Shaping an antibody to a charged edge of a sterol-binding domain

The site on this SCP2 sterol-binding domain-containing protein from Streptomyces poses a problem of mixed chemistry. Its strands set acidic and basic side chains close together, glycines leave stretches of backbone exposed, and nonpolar groups lie among polar amides. A binder must pair the charges and cover the nonpolar patches without stranding hydrogen-bonding groups.

Target sequence: MALAETMKALQNKFNPSAAVGQDVTLGFDVLDEQAGGGKDYCLVIKDGSCDLREGRPPKPTCRFTMGSGLLEQIVAGRTDVAKEYKRNNVQARGDLAMLVKFGEFFPA

Starting antibody Fv: VH: QVQLQQPGAELVKPGASVKLSCKASGYTSTYRYFNWVKQRPGQGLEWIGNIYVGTGKTHYNEKFKNKATLTVDTSSSTAYMQLSSLTSDDSAVYYCANEVFLIFYWGQGTLVTVSA VL: DIVMTQAAPSVPVTPGESVSISCRSSKSLDKSNRSLFVYWFLQRPGQSPQLLIYRLDDRHSGVPDRFSGSGSGTAFTLRISRVEAEDVGVYYCLQQTHLPPTFGAGTKLELK

The two are predicted to dock like this:
């Protein structure tokens, strides 16, 4: 699955009622395990909406770094970002409360 | 934090081979590379190659592809670099660097001295 | 191979000054919607290299905020505000956007 399609699929799982009164930006530094390098995306979550953008946000609430294959597994509901952070398969910088809130915004 | 252990020194004869080790501890993630870097005395850094822990896939700098062979033992979290057909030009410090989510964690280096 | 050029082999400084160290690539490192994979390392005398900056402008954990990275295209800069005596050593840039990864030749920061 192309990475842009995976990110769109994540956006489509967004639960608006979990984001009432929220104003957060989640950054995604997604690594291409086969070709090397990676691509950057963000999700801007504000007032019950979730906007998917390409590129690195200037001041994200939290930024996640992970492989593209792991992102696909998370979007598919086979694991979650908080579990994979504990396993050292996700790097997170910023407000680590977002590890838990991720599952509320994007329920399996 | 990732911590890397390398032997401090190796003294070897010209024409011989040497196998350098680099043992990682701290993180258990499979999303990592071991990179190897050469530094001759008083000189800069040269990238030799890397190995991806997840699959064992390697990339080599063309300059070193007939000199260095990279392997990894995932059960012991130990990377190896074999240097073959040693000459005095191979006398250098050899660093391993464990690359985890694009962050480089460096070993202390192994000084290889090739002397008759 | 991409050549990374650090034009200044050494830079003399007085503690408290701010300094910039330049690194230039022989080919643009820009990629669509990607962070640049430009790194800065410090090697103090007798020590192994240590990571300062990864992915152009990300400071590694424990690196003081007086260090910052910037740049785009072919031109990249490490800025050190209020240089301290412990900052002496050789600074290397590295690109990982294209295989093989390549280092600059280093810039030595030394006290006047």
């Amino acid at each position: 699955m192309a990475l842009a399609e995976t990110m769109k699929a994540l956006q489509n799982k967004f639960n608006p009622s979990a984001a009432v009164g929220q104003d957060v930006t989640l950054g995604f530094d997604v690594l291409d395990e086969q070709a090397g390098g990676g691509k950057d995306y963000c999700l801007v979550i504000k007032d019950g909406s979730c906007d998917l953008r390409e590129g690195r946000p200037p001041k994200p609430t939290c930024r996640f770094t992970m492989g593209s294959g792991l992102l696909e597994q998370i979007v598919a509901g086979r694991t979650d970002v908080a579990k994979e952070y504990k396993r050292n398969n996700v790097q997170a910088r910023g407000d680590l409360a977002m590890l838990v809130k991720f599952g509320e915004f994007f329920p399996a | 934090q990732v911590q890397l252990q390398q032997p401090g020194a190796e003294l070897v004869k010209p024409g011989a081979s040497v196998k350098l080790s680099c043992k990682a501890s701290g993180y258990t993630s499979t999303y990592r590379y071991f990179n190897w870097v050469k530094q001759r005395p008083g000189q800069g850094l040269e990238w030799i190659g890397n190995i991806y822990v997840g699959t064992g896939k390697t990339h080599y700098n063309e300059k070193f592809k007939n000199k260095a062979t990279l392997t990894v033992d995932t059960s012991s979290s130990t990377a190896y670099m074999q240097l073959s057909s040693l000459t005095s030009d191979d006398s250098a410090v050899y660093y391993c660097a464990n690359e985890v989510f694009l962050i480089f964690y460096w070993g202390q280096g192994t000084l290889v001295t090739v002397s008759a | 191979d991409i050549v990374m050029t650090q034009a200044a082999p050494s830079v003399p400084v007085t503690p408290g000054e701010s300094v910039s160290i330049s690194c230039r690539s022989s080919k643009s490192l820009d990629k669509s919607n990607r962070s640049l994979f430009v790194y800065w390392f410090l090697q103090r005398p007798g020590q192994s290299p240590q990571l300062l900056i990864y992915r152009l402008d990300d400071r590694h954990s424990g690196v003081p905020d007086r260090f910052s990275g910037s740049g785009s295209g072919t031109a990249f800069t490490l800025r050190i505000s209020r240089v301290e005596a412990e900052d002496v050593g050789v600074y290397y840039c590295l690109q990982q956007t294209h295989l093989p990864p390549t280092f600059g030749a280093g810039t030595k920061l030394e006290l006047k």

All structures and outcomes here are computed, and none has been measured. Binder residues are marked HC (heavy chain) or LC (light chain) and numbered sequentially along each chain; unmarked residues belong to the target. Each round is compared with the parent, the best design so far. Substitutions arrive in groups, so their individual effects can only be inferred.

Round 1 makes HC Y31N and HC F101R. HC Tyr31, in CDR-H1, rests against target Glu33 and Asn89, while HC Phe101, in CDR-H3, covers Thr65 and the stretch from Asn88 to Gln91. The pair is expected to weaken the complex greatly. No reliable binding arrangement emerges, so the new contacts are unknown. Removing both rings and putting a charge against an uncharged patch may be costly.

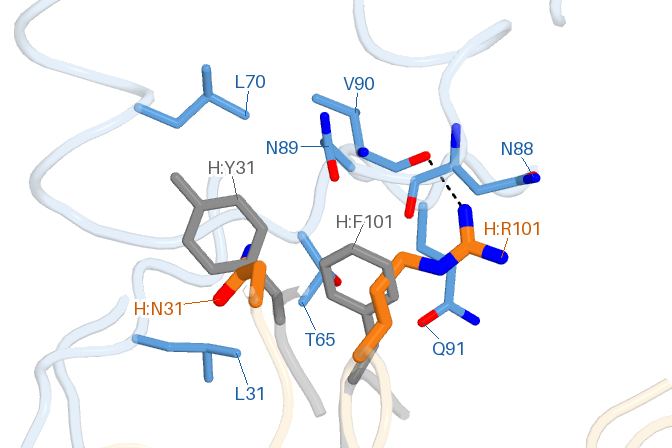
HC F101R and HC Y31N near target Thr65 and Asn88 to Gln91, with old side chains gray, new ones orange and target residues blue. In every panel, a dashed line is a polar contact in that particular model; only those that persist from model to model count as bonds in the text.

Round 2 combines HC S29T, HC Y31W and LC N33Q. HC Ser29 hydrogen-bonds to Asn89 and the Asn88 backbone, and HC Tyr31 lies against Glu33 and Asn89. LC Asn33, in CDR-L1, touches Lys39 and pairs backbones with Asp40. The variant is dropped as a predicted weaker binder. Its placement is uncertain, but each new side chain is larger, which suggests crowding.

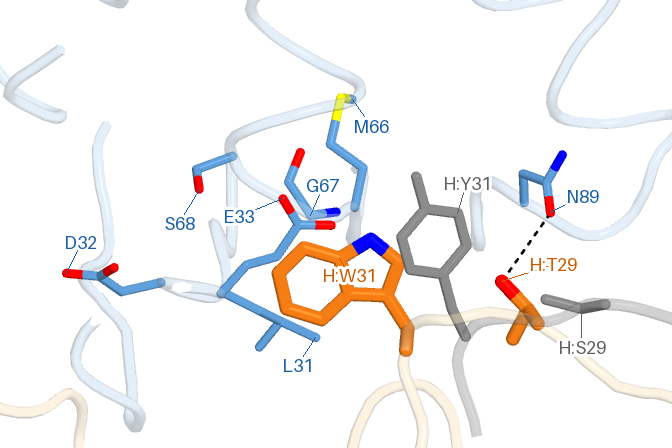
HC Y31W and HC S29T near target Leu31, Glu33 and Asn89.

Round 3 alters CDR-L2 with LC R55K and LC D58W. LC Arg55 forms salt bridges with Asp29 and Asp40, and LC Asp58 with Arg56, Arg63 and Arg93. When these substitutions enter the parent, predicted binding is weakened. The complex cannot be modelled with confidence. Lysine preserves a charge, but tryptophan cannot replace a carboxylate among arginines, making it the likelier liability.

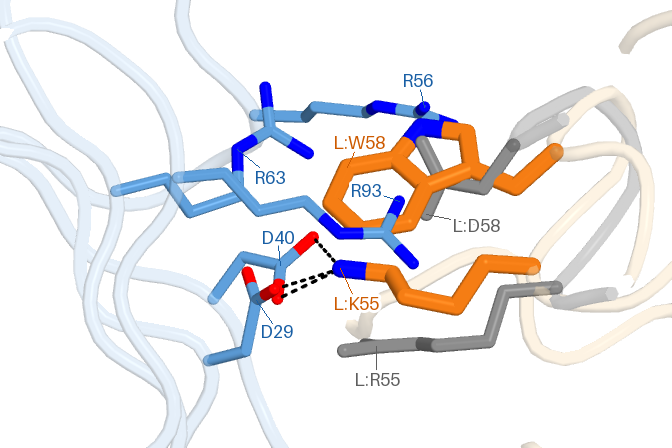
LC R55K and LC D58W near target Asp29, Asp40, Arg56, Arg63 and Arg93.

Round 4 makes HC T28Q, HC F101Y and LC D58T. HC Thr28 only grazes Asn88, HC Phe101 covers the patch around Val90, and LC Asp58 faces the arginine cluster. Relative to the parent, the computed association is much weaker. No dependable structure results. The lost negative charge or the added ring hydroxyl could be responsible.

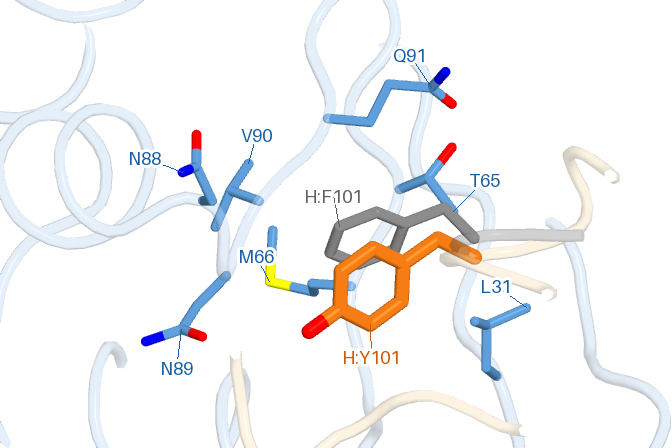
HC F101Y near target Thr65 and Asn88 to Gln91, with the variant laid onto the parent's pose.

Round 5 introduces HC Y31H, HC F101L and LC N33D. The old residues meet Glu33 and Asn89, the Val90 patch, and Lys39 and Asp40, respectively. Predicted affinity shows a large improvement, and this variant becomes the parent. HC His31 lies against Leu31 and Glu33. HC Leu101 contacts Met66 and Asn89 to Gln91, and its backbone hydrogen-bonds to Gln91. The backbones of LC Arg55 and LC Arg59 gain bonds to Arg56 and Arg93. LC Asp33 merely brushes Lys39, so a new salt bridge is not the explanation. The smaller heavy-chain side chains may let the surfaces settle closer.

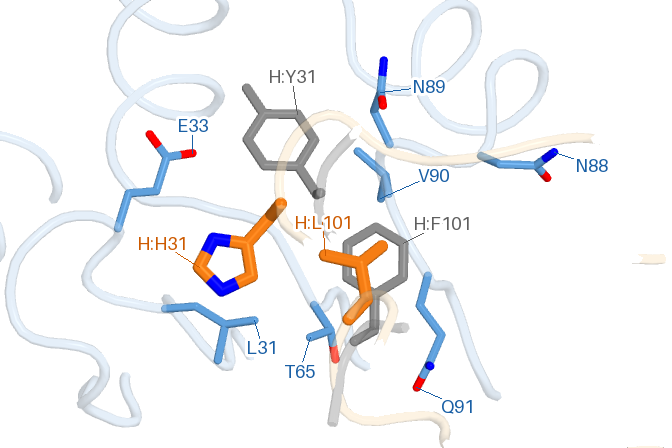
HC F101L and HC Y31H near target Leu31, Glu33 and Asn88 to Gln91.

Round 6 makes HC T30N, HC L101Y and LC L56Y. The HC Thr30 backbone bonds to Asn89, HC Leu101 sits against Met66 and Asn89 to Gln91, and LC Leu56 grazes Arg56. This binder is a far weaker candidate by prediction. It finds no settled position on the target. As in round 4, tyrosine at HC 101 accompanies a large loss, perhaps because it is too long for the patch.

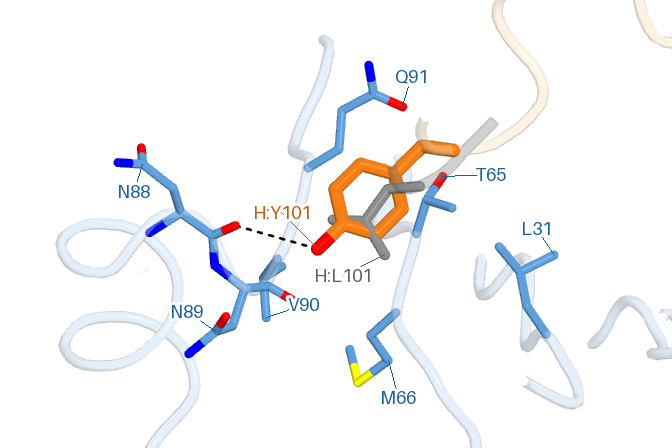
HC L101Y near target Thr65, Met66 and Asn88 to Gln91.

Round 7 combines HC T30L, HC L101G and LC D33S. HC Thr30 bonds to Asn89, HC Leu101 covers the Val90 patch, and LC Asp33 brushes Lys39. The set is expected to weaken the complex. The binder shifts, HC Leu30 makes no lasting contact, and LC Asp58 loses its bridge to Arg56. LC Ser33 pairs backbones with Asp40, and HC Tyr27 reaches Arg87. HC Gly101 retains the backbone bond to Gln91 but covers nothing, suggesting that the leucine side chain itself contributes.

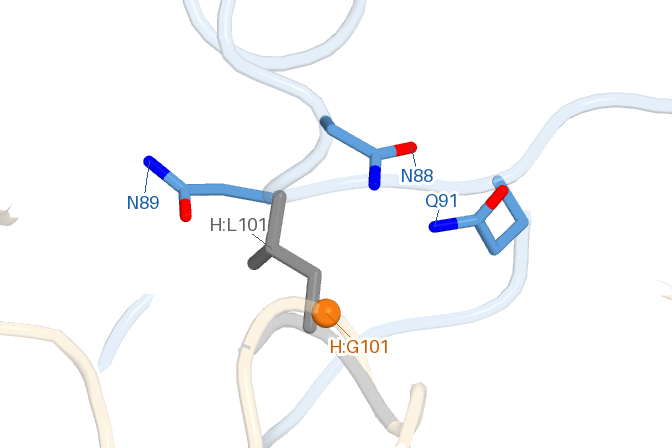
HC L101G near target Asn88, Asn89 and Gln91, with the parent laid onto the new pose.

Round 8 makes LC R34A, LC Y54F and LC R55K. LC Arg34 lies along Gly37 and Gly38, bonding to the Gly37 backbone. Framework residue LC Tyr54 hydrogen-bonds to Gln91 and Arg93, and LC Arg55 bridges to Asp29. The variant is discarded, with far poorer predicted binding. LC Ala34 hardly reaches Gly38, and LC Phe54 touches Arg93 without a hydroxyl to bond with it. LC Lys55 still pairs with Asp29 and adds Asp40, so the lost hydrogen bonds and coverage seem the likelier cause.

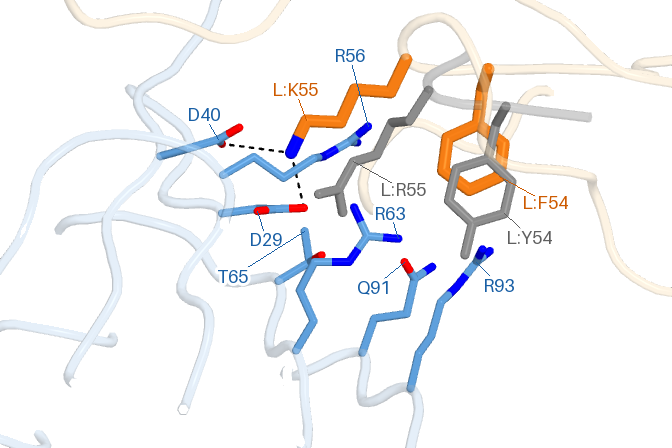
LC R55K and LC Y54F near target Asp29, Asp40, Gln91 and Arg93.

Round 9 pairs HC Y27F with LC D58N. HC Tyr27 leans on Asn88, and LC Asp58 bridges to the arginine cluster. With these substitutions, modelled binding is greatly weakened. No trustworthy complex is obtained. Asparagine nearly matches aspartate in shape, which points to the importance of charge, although the missing tyrosine hydroxyl may also matter.

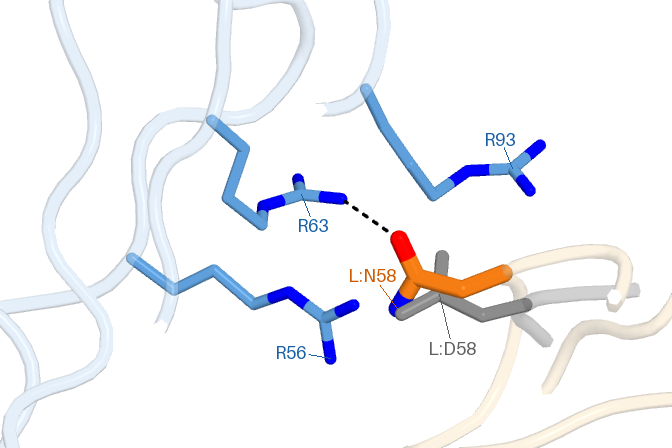
LC D58N near target Arg56, Arg63 and Arg93.

Round 10 makes HC Y33F and HC K57R. HC Tyr33 has only glancing contact with Asp32, Glu33 and Gly36, as does HC Lys57, in CDR-H2, with Gln34. Relative to the parent, the predicted association is stronger, and both substitutions are carried forward. HC Phe33 rests against Glu33, Gln34 and Ala35, whereas HC Arg57 just skims Glu33. LC Leu99 gains contact with Gln34, though HC Leu101 loses its packing against Gln91. Shedding the hydroxyl plausibly lets the ring approach the target loop.

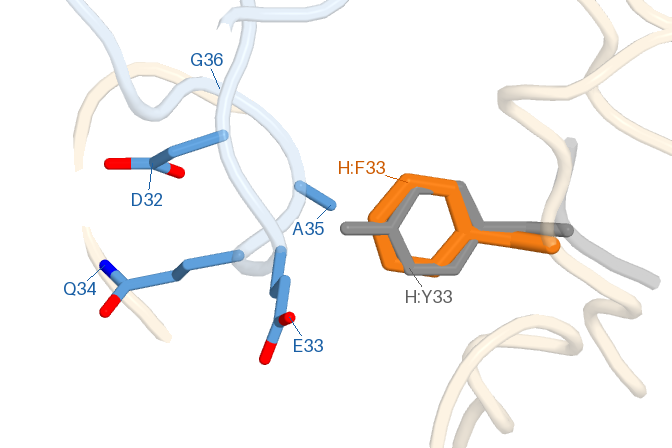
HC Y33F beside the target stretch from Asp32 to Gly36.

Round 11 introduces HC R32N, LC F37Y and LC P101L. LC Phe37 touches Gly36, while HC Arg32 and LC Pro101 have no persistent target contact. Computed affinity improves, making this variant the parent. The binder shifts, and LC Tyr37 lies along Gly38, Lys39 and Asp40, hydrogen-bonding to Asp40 and the Val30 backbone. HC His31 moves from Leu31 to Leu70 and Asn89, and HC Tyr27 bonds to Asn89. A hydroxyl with partners available is the clearest explanation. The other new residues remain out of contact but could act through loop shape.

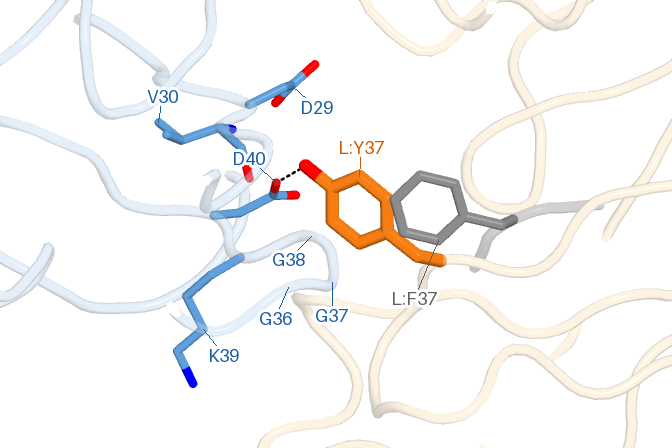
LC F37Y near target Val30 and Gly36 to Asp40.

Round 12 makes HC E99W, LC R34W and LC D58R. HC Glu99 touches Leu31. LC Arg34 now lies against Gly55 and Pro57 and bonds to the Arg56 backbone, while LC Asp58 holds the arginine cluster. This binder is predicted to be much weaker than the parent. Its position cannot be established. An arginine facing arginines should be repelled, and the tryptophans may add crowding.

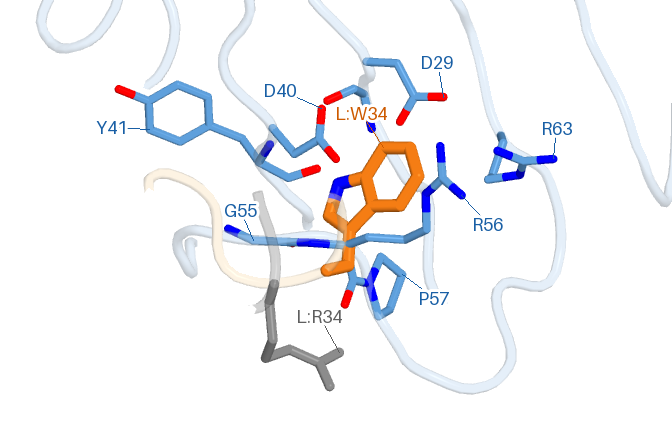
LC R34W near target Gly55, Arg56 and Pro57, with the variant laid onto the parent's pose.

Round 13 pairs HC Y52Q with LC Y37D. HC Tyr52, in CDR-H2, touches and hydrogen-bonds to Glu33, and LC Tyr37 spans Gly38 to Asp40 while bonding to Val30 and Asp40. The pair is expected to weaken the complex severely. The binder shifts, and HC Ser29 loses its bond to Asn89. HC Gln52 keeps a bond to Glu33, but LC Asp37 scarcely reaches Gly36. Aspartate is probably too short to replace the ring, and its charge is ill suited to a site near target Asp40.

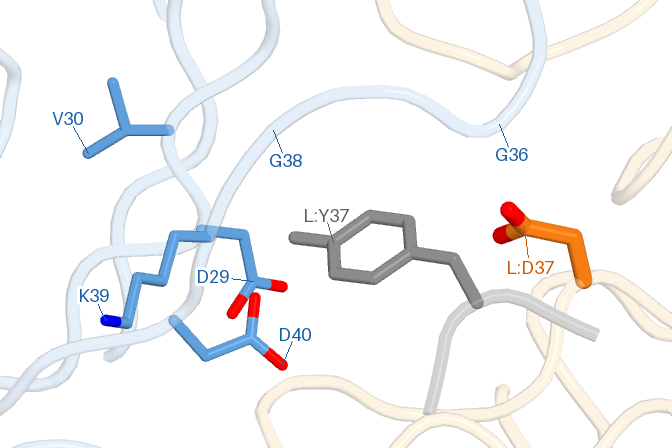
LC Y37D near target Val30, Gly36 and Gly38 to Asp40.

Round 14 combines HC F33I, LC D58S and LC T97G. HC Phe33 covers Leu31 and Glu33, LC Asp58 bridges to the arginines, and LC Thr97, in CDR-L3, grazes Gly37 and Gly38. The variant is set aside for weaker predicted binding. HC Ile33 keeps contact only with Leu31, LC Ser58 offers just a hydrogen bond to Arg93, and LC Gly97 remains marginal. New bonds from HC Thr30 to Asn89 and HC Thr55 to Glu33 apparently cannot offset the lost salt bridges and coverage.

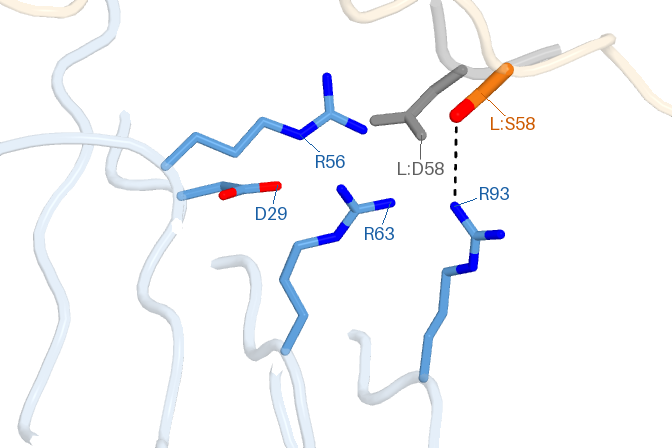
LC D58S near target Asp29, Arg56, Arg63 and Arg93.

Round 15 makes HC F33W, HC L101N and LC D30G. HC Phe33 lies on Leu31 and Glu33, HC Leu101 meets Thr65 and Asn89 to Gln91, and LC Asp30 forms a salt bridge with Lys39. With these substitutions, computed binding falls sharply. HC Trp33 keeps the same partners. HC Asn101 bonds to the Asn88 and Asn89 backbone but leaves Thr65, and LC Gly30 loses the bridge. The missing charge pair and the cost of taking an amide out of water are both plausible causes.

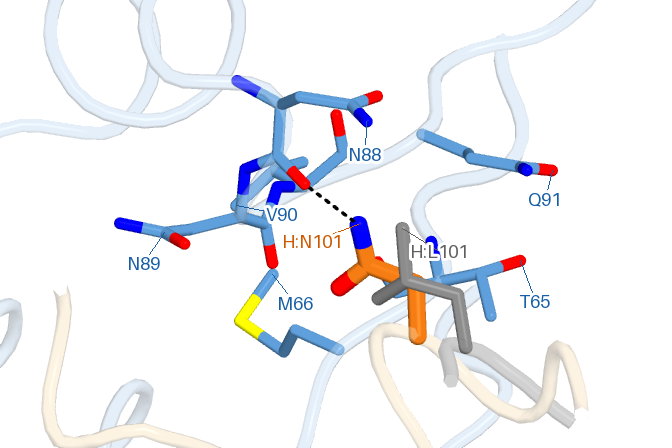
HC L101N near target Thr65 and Asn88 to Gln91.

Round 16 pairs HC L101Y with LC Y37R. HC Leu101 covers Thr65 and Asn89 to Gln91, and LC Tyr37 bonds to Val30 and Asp40. Relative to the parent, the predicted association is far weaker. No convincing arrangement is found. Tyrosine at HC 101 again accompanies a large loss, and arginine may be unable to reproduce the flat contact of LC Tyr37.

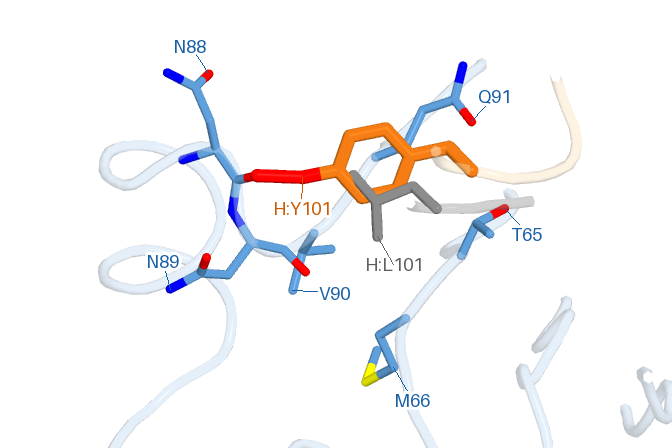
HC L101Y near target Thr65, Met66 and Asn88 to Gln91.

The best design overall comes from round 11. It carries HC Y31H, R32N, Y33F, K57R and F101L, together with LC N33D, F37Y and P101L. Its interface is modelled with confidence, and it is predicted to bind far better than the starting antibody.

Final sequence: VH: QVQLQQPGAELVKPGASVKLSCKASGYTSTHNFFNWVKQRPGQGLEWIGNIYVGTGRTHYNEKFKNKATLTVDTSSSTAYMQLSSLTSDDSAVYYCANEVLLIFYWGQGTLVTVSA VL: DIVMTQAAPSVPVTPGESVSISCRSSKSLDKSDRSLYVYWFLQRPGQSPQLLIYRLDDRHSGVPDRFSGSGSGTAFTLRISRVEAEDVGVYYCLQQTHLPLTFGAGTKLELK

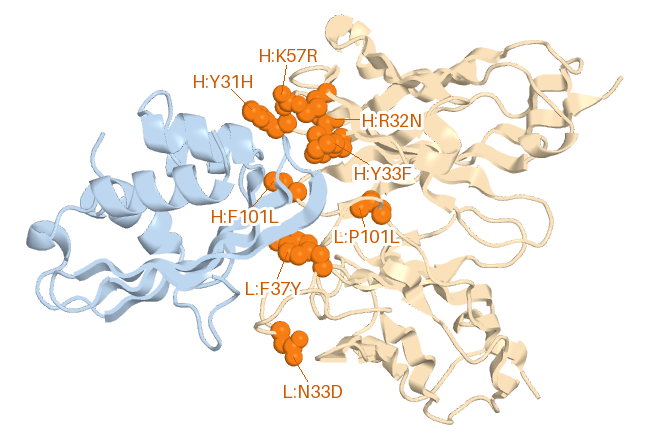
The final complex, with the target pale blue, the binder pale orange and side chains that differ from the start as orange spheres.

For this target, the predictions favor a compact nonpolar leucine at HC 101 against Thr65 and Asn89 to Gln91, histidine at HC 31 near Leu70 and Asn89, and phenylalanine at HC 33 over Leu31 and Glu33. They favor tyrosine where its hydroxyl finds partners: LC 37 at Val30 and Asp40, LC 54 at Arg93, HC 52 at Glu33 and HC 27 at Asn89. The preferred charges are aspartate at LC 58 facing Arg56, Arg63 and Arg93, aspartate at LC 30 facing Lys39, and arginine at LC 55 facing Asp40, with LC Arg34 following the backbone around Arg56.

Although no substitution is tested alone, the predictions consistently disfavor variants that remove the negative charge at LC 58, put tyrosine, a polar side chain or glycine at HC 101, or replace the LC 37 ring with a charged group.